Residue replacements in a minibinder against a Roadblock/LAMTOR2 domain protein

Target, a Roadblock/LAMTOR2 domain-containing protein from Gammaproteobacteria: MSKQSELLAALDRLNKAIPSIKGSLLSTLDGISIVQVINDQAVDPARVAAMSATAIGVGKRISESLKVGSTREISLQASEGRVFIYLVGNKACLSLVTLPDSNTGLIQLEVSDTIEQLNAIL

Starting 89-residue minibinder: SKKDEKIDEVAKEAEEEIAKLPEEDREVAEDLLESMVKFAKEGAAIKFDEKTGTLSFKRPDGTEASMNQNNIVPFLKKFADKFAEVVNN

Folding the sequences together gives this model.
Amino acid sequence: MSKQSELLAALDRLNKAIPSIKGSLLSTLDGISIVQVINDQAVDPARVAAMSATAIGVGKRISESLKVGSTREISLQASEGRVFIYLVGNKACLSLVTLPDSNTGLIQLEVSDTIEQLNAIL
Amino acid sequence: SKKDEKIDEVAKEAEEEIAKLPEEDREVAEDLLESMVKFAKEGAAIKFDEKTGTLSFKRPDGTEASMNQNNIVPFLKKFADKFAEVVNN
């Protein structure tokens, strides 16, 4: 909480590194927004925060039921975009909404670095 | 620039107000002040929504960066308004 500007800067760098991002959000596992960077106003960060918390909960249940271990990420490929939700440590998640033709290799690389930065600040 | 000087003047006033805050709030207030100064110098529209506790920065390129803080509401409201006035004028 006391380093919200550093968290925001990390998201800002991520969004600049990946032009296809419509919005990025760091939120608690209880669905509360911490910081966000929104490029496309159609992305509603409060709604994303709430839905990301729910998705993580469902993902954990699926992972346990199918015995595949701990949930680390959830991704959705949809007709008008992609959604990526990543656990950041054990208390937060990073959510991205992107264009449908986003570069998943670039996303994986830049998000890995961003999660390290976020964990160091949190 | 002359806008940057006015932004720095508002920041100086804000630092004086931070010293009057409870000690536990000063680090968060300094952090948010740093962000407001940075975004104001980039020409961003600055707004604080008291109801949601959302401090928002809408840049000239249309991107919006936001932080959520429900503490120190009077401080954030006051200085978000002052920085917005400087940027818009």

The site combined a target strand, Ile34 to Ile38, with a helix bearing Gln4, Ser5, Leu8, Asp12 and Lys16. The binder's third strand paired with that strand, while its second helix and second strand met the target helix. Nothing was tested at the bench; all structures and effects on binding were computed. Each mutant was made from the template, the best design so far, and compared with it.

1. R59Y and S66T replaced the binder's Arg59, which formed a salt bridge with target Asp12 near Lys16, and Ser66, which paired with target Gln36. A large predicted loss followed. The mutant had no reliable placement; losing the charge pair was one plausible cause.

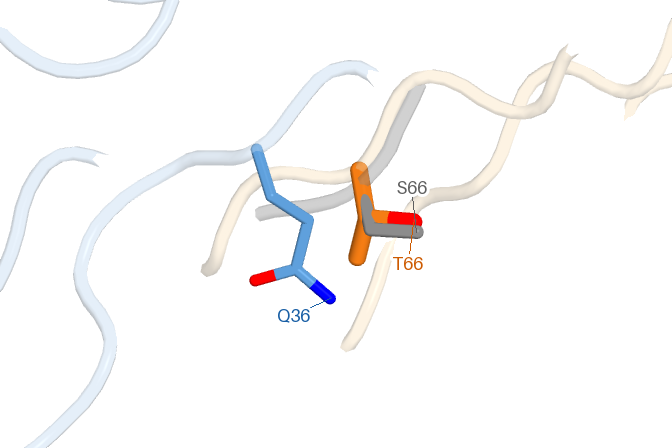
S66T beside target Gln36, with the old side chain gray, the new one orange and the target blue. Throughout, dashed lines are the polar contacts of just the one model drawn; the discussion ignores those that don't recur across predictions.

2. E64Q and A65V altered the third strand, where Glu64 made a backbone hydrogen bond with target Ile38 and Ala65 touched target Leu8. The prediction was essentially unchanged, and the template stayed. Gln64 kept the backbone bond, which needs no particular side chain, and Val65 reached target Val37 as well as Leu8, without evident benefit.

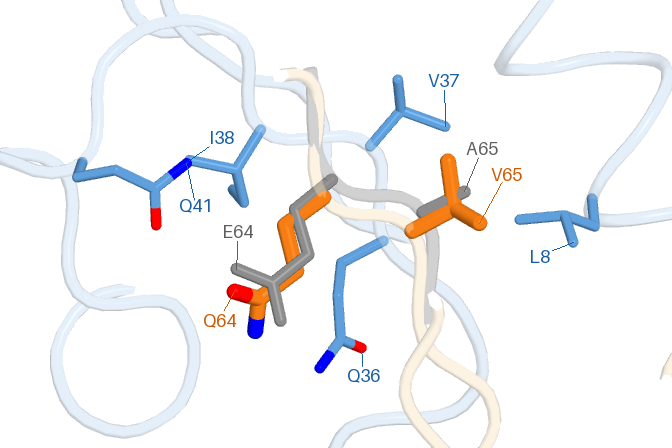
E64Q and A65V with target Leu8, Val37 and Ile38.

3. R59H and S66Q changed the binder's partners for target Asp12 and Gln36. The mutant came out far behind in the prediction, with no dependable binding mode. Histidine is shorter than arginine and mostly neutral, so it probably could not maintain the salt bridge, although Gln66 may also have mattered.

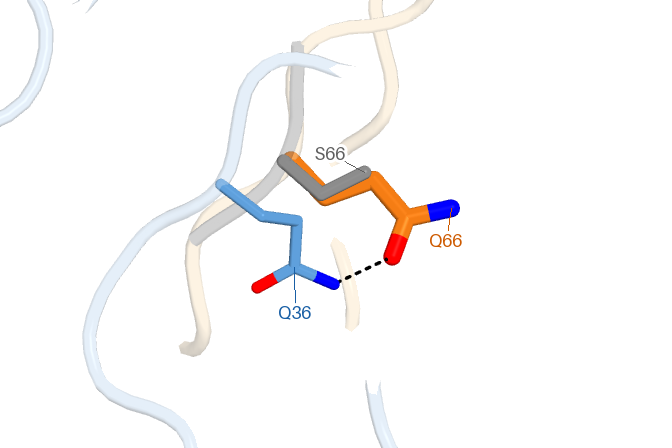
S66Q beside target Gln36.

4. L32F enlarged a second-helix residue that grazed target Gln4, while R59M replaced the arginine paired with target Asp12. The predicted loss was large, and the complex was poorly defined. Methionine offers length without charge. Ser66 was intact this time, which strengthened the case for Arg59 without isolating it.

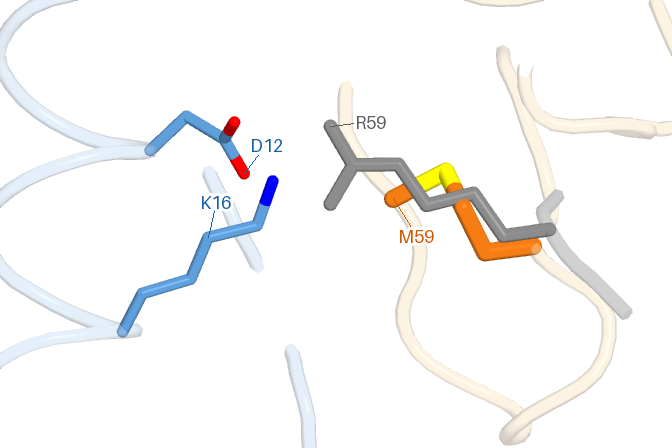
R59M with target Asp12 and Lys16.

5. S66A removed a hydroxyl beside target Gln36, and M67R replaced a methionine nestled among target Gln4, Leu8 and Val35. This pair fell far behind in the prediction. No trustworthy contacts emerged, but burying a charge against leucine and valine would likely be costly.

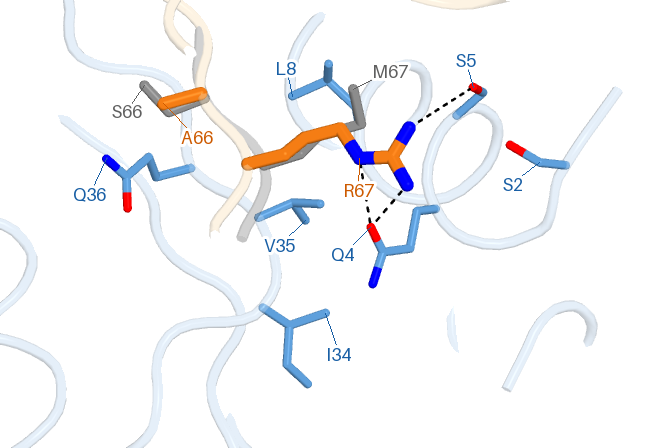
S66A and M67R with target Gln4, Leu8, Val35 and Gln36.

6. D31Y and L32F changed the second helix. Asp31 lay against target Lys3 and Ser5, hydrogen bonding to the Gln4 and Ser5 backbone and the Ser5 side chain; Leu32 skimmed Gln4. The result was a large predicted loss, with no settled placement. Aspartate suits the exposed backbone amides at the start of a helix, a role tyrosine probably could not fill.

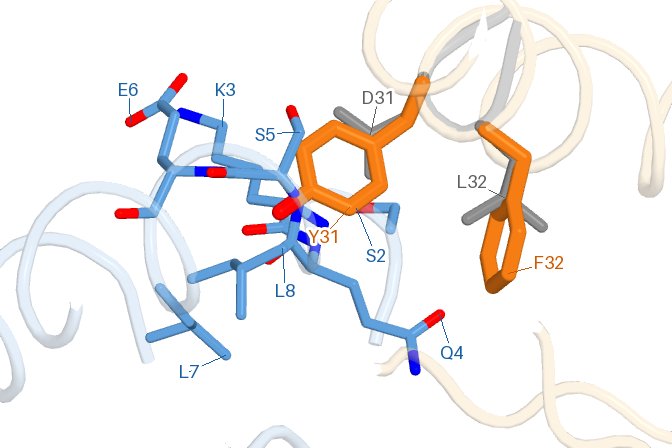
D31Y and L32F, overlaid on the template's pose, near target Lys3, Gln4 and Ser5.

7. V28I added a carbon to a second-helix residue at the fringe of target Gln4. The mutant drew level in the prediction and was not kept. Ile28 made the same marginal contact, suggesting little to gain here.

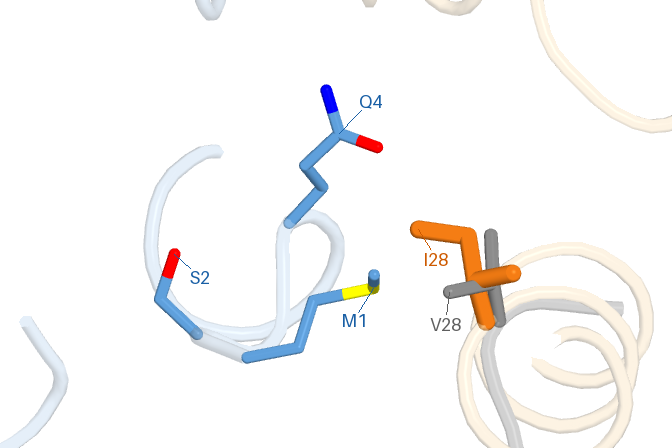
V28I near target Met1, Ser2 and Gln4.

8. F57I replaced a second-strand residue without steady target contact, and E64V changed the backbone partner of target Ile38. The mutant came out behind in the prediction. Its placement was uncertain, so contacts could not explain why; removing the ring may have disturbed the binder's own packing.

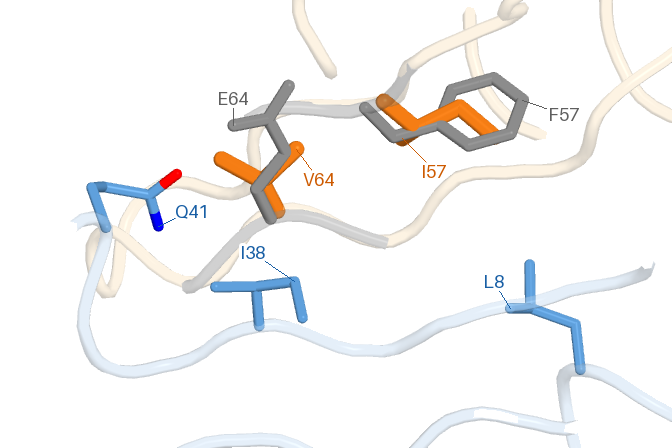
F57I and E64V with target Leu8, Ile38 and Gln41.

9. V28M lengthened the residue bordering target Gln4, and M67H replaced the methionine against target Gln4, Leu8 and Val35. A large loss was predicted, without a reliable complex. A rigid, polar ring probably suited this greasy patch poorly, though Met28 could have contributed.

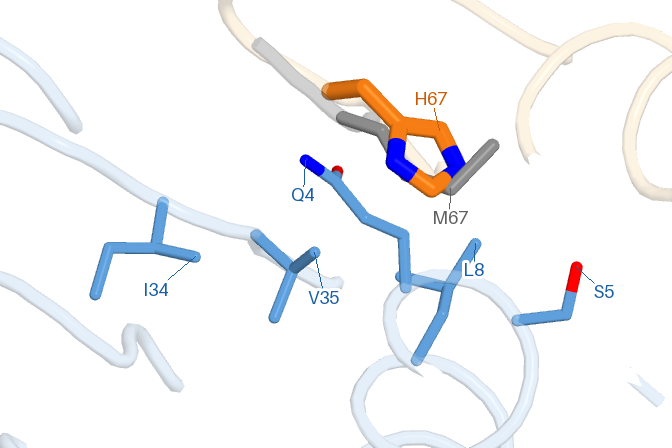
M67H among target Gln4, Leu8 and Val35.

10. V28S and E34N altered the second helix, where Val28 brushed target Gln4 and Glu34 had no lasting target contact. Predicted binding hardly moved, and the template stayed. Ser28 made no steady contact, and hydrogen bonds from binder Asn68 to target Gln36 and binder Gln69 to target Gln4 disappeared, suggesting both were dispensable.

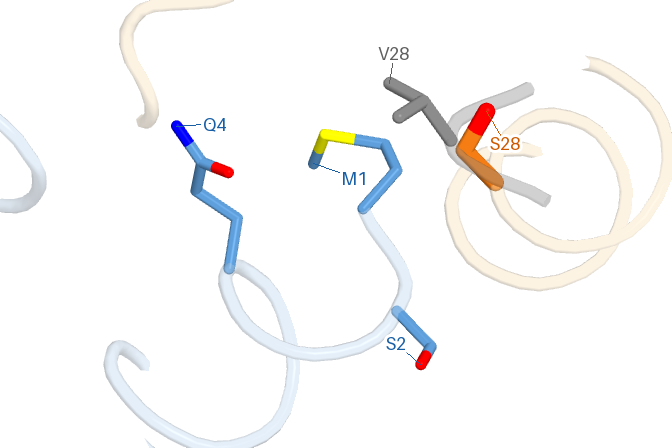
V28S near target Met1, Ser2 and Gln4.

11. E64S and Q69H replaced third-strand residues that hydrogen bonded to target Ile38 and Gln4, respectively. The pair brought a predicted loss. With no clear binding mode, the cause could not be assigned to either replacement.

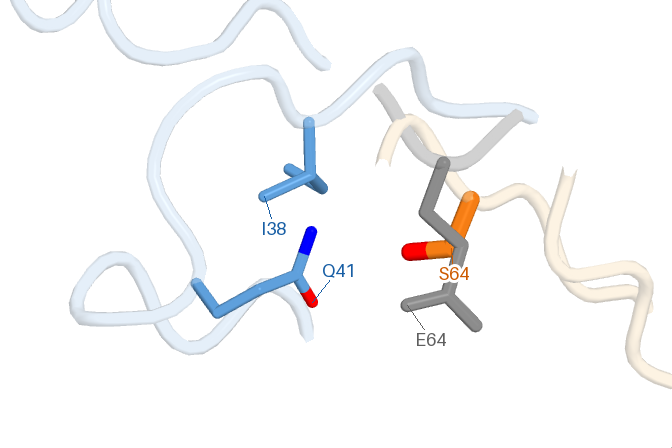
E64S with target Ile38 and Gln41.

12. Q69N shortened the binder side chain that hydrogen bonded to target Gln4. It came out far ahead in the prediction and became the template. Asn69 only grazed Gln4, so the contacts did not explain the gain, although it belonged to this replacement alone.

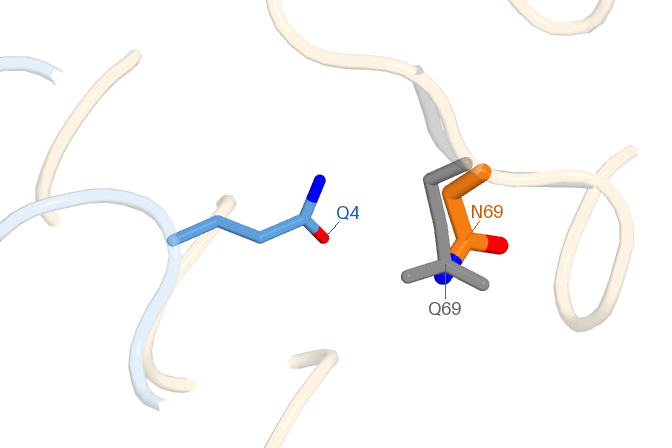
Q69N beside target Gln4.

13. N68S trimmed a binder residue that rested on target Ser33 and bonded through its backbone to target Gln4 and Ile34. The predicted loss was large. Ser68 kept both backbone bonds but no longer reached Ser33, suggesting that side-chain packing mattered here. A new bond from the binder's Gly62 backbone to target Gln41 did not compensate.

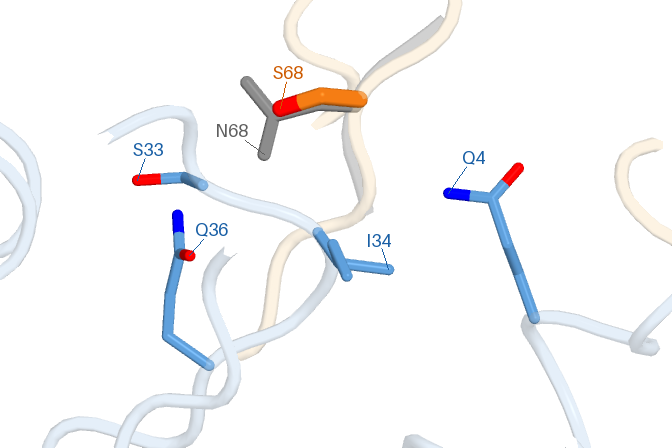
N68S with target Gln4, Ser33 and Ile34.

14. E34K reversed a binder charge without steady target contact, and A65L enlarged the alanine on target Leu8. A predicted gain carried both into the template. Lys34 stayed clear of the target, whereas Leu65 touched Leu8, Asp12 and Val37. Binder Phe57 also met Leu8, and Thr63 hydrogen bonded to target Asn39. Better filling between the target's helix and strand was the likely reason, though the charge reversal may have helped.

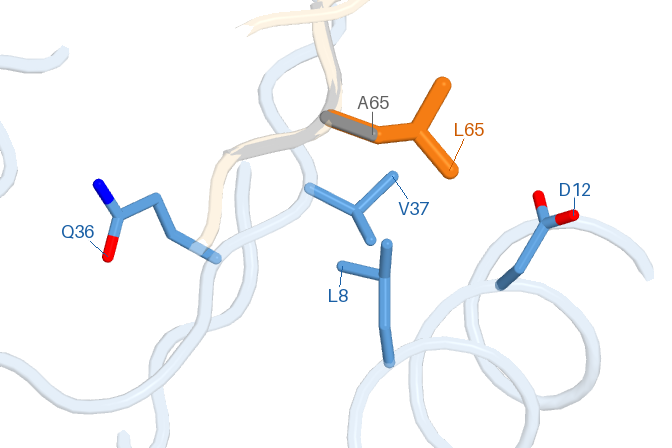
A65L with target Leu8, Asp12 and Val37.

15. M67D put a short acid in place of the methionine against target Gln4, Leu8 and Val35. The mutant finished far behind in the prediction. Asp67 hydrogen bonded to Gln4 and still touched Val35, but lost Leu8, while binder Asn68 lost its backbone bond to Gln4. As with arginine and histidine, a polar group seemed a poor substitute for hydrophobic packing.

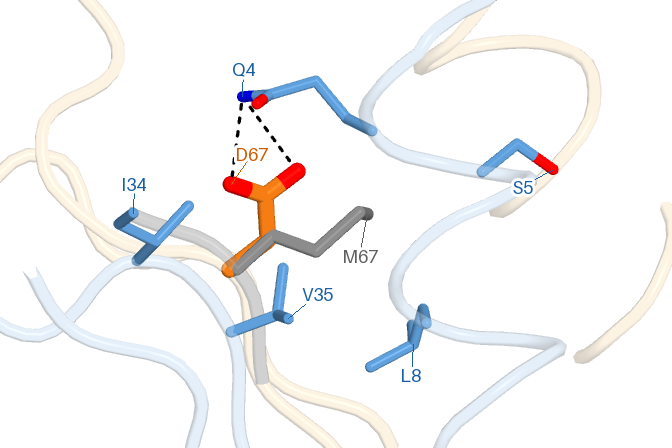
M67D among target Gln4, Leu8 and Val35.

16. E64T changed the backbone partner of target Ile38, and N68F replaced the asparagine contacting target Gln4, Ser33 and Ile34. The mutant came out ahead in the prediction and became the template. Both positions kept their backbone bonds; Thr64 added a hydrogen bond to target Gln41, and Phe68 spread across target Ser33 through Gln36. Binder Met67 traded target Val35 for Ser5, and Phe57 left Leu8. The broader packing, the new bond or both could have supplied the gain.

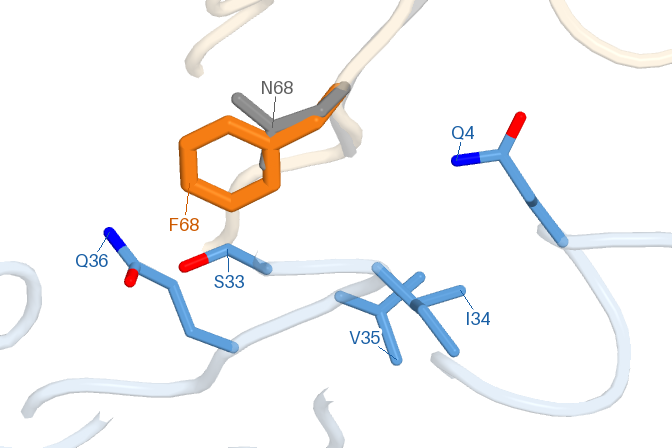
N68F with target Gln4 and Ser33 through Gln36.

17. F68Y added a hydroxyl to the binder ring covering target Ser33 through Gln36. The prediction showed no real difference, and phenylalanine stayed. Tyr68 retained the backbone bonds and packing on Ser33 and Ile34 but lost Val35 and Gln36, suggesting those outer contacts mattered less.

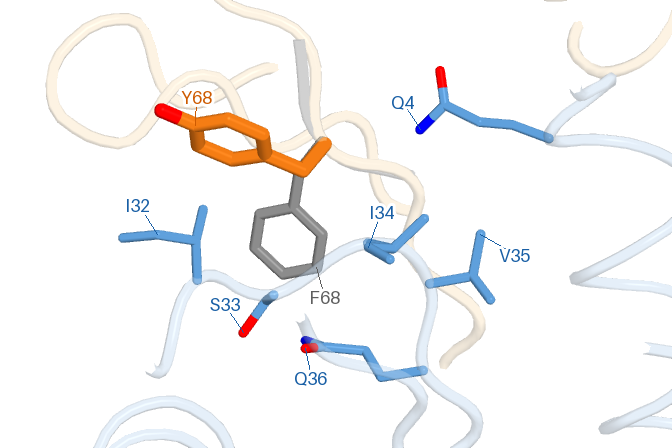
F68Y with target Gln4 and Ile32 through Gln36.

The best design was mutant 16, which carried E34K, E64T, A65L, N68F and Q69N. It came out far ahead of the start in the prediction, with a confidently modelled interface.

Final sequence: SKKDEKIDEVAKEAEEEIAKLPEEDREVAEDLLKSMVKFAKEGAAIKFDEKTGTLSFKRPDGTTLSMFNNNIVPFLKKFADKFAEVVNN

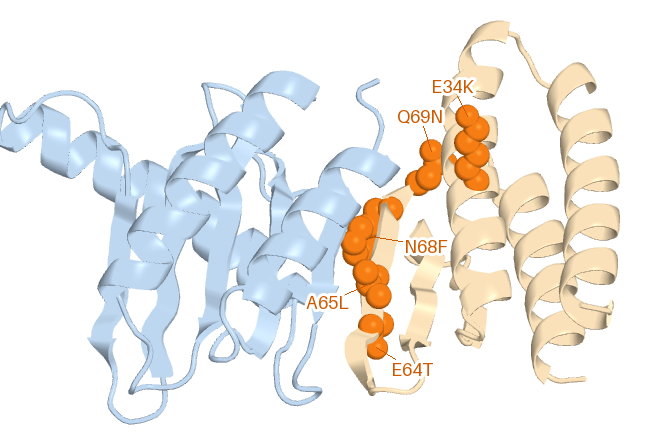
The final complex, with the target pale blue, the binder pale orange and side chains that differ from the start as orange spheres.

The predictions favored a binder strand whose positions 64, 66 and 68 paired by backbone with target Ile38, Gln36 and Ile34. Along it, they favored hydrophobic Leu65 and Met67 against target Leu8, an aromatic ring at 68 over target Ser33 and Ile34, and Thr64 within reach of target Gln41, although the gains at 64, 65 and 68 came from double replacements. Asparagine was strongly preferred to glutamine at 69, for unclear reasons. Binder Asp31 held the start of the target helix, Arg59 paired with target Asp12, and the untested Phe39 also covered Leu8.

The clearest choices to avoid were aspartate at 67 and serine at 68. Every mutant that replaced binder Asp31, Arg59, Ser66 or Met67 showed a large predicted loss, though only Met67 was replaced alone, while binder position 28 tolerated isoleucine or serine without benefit.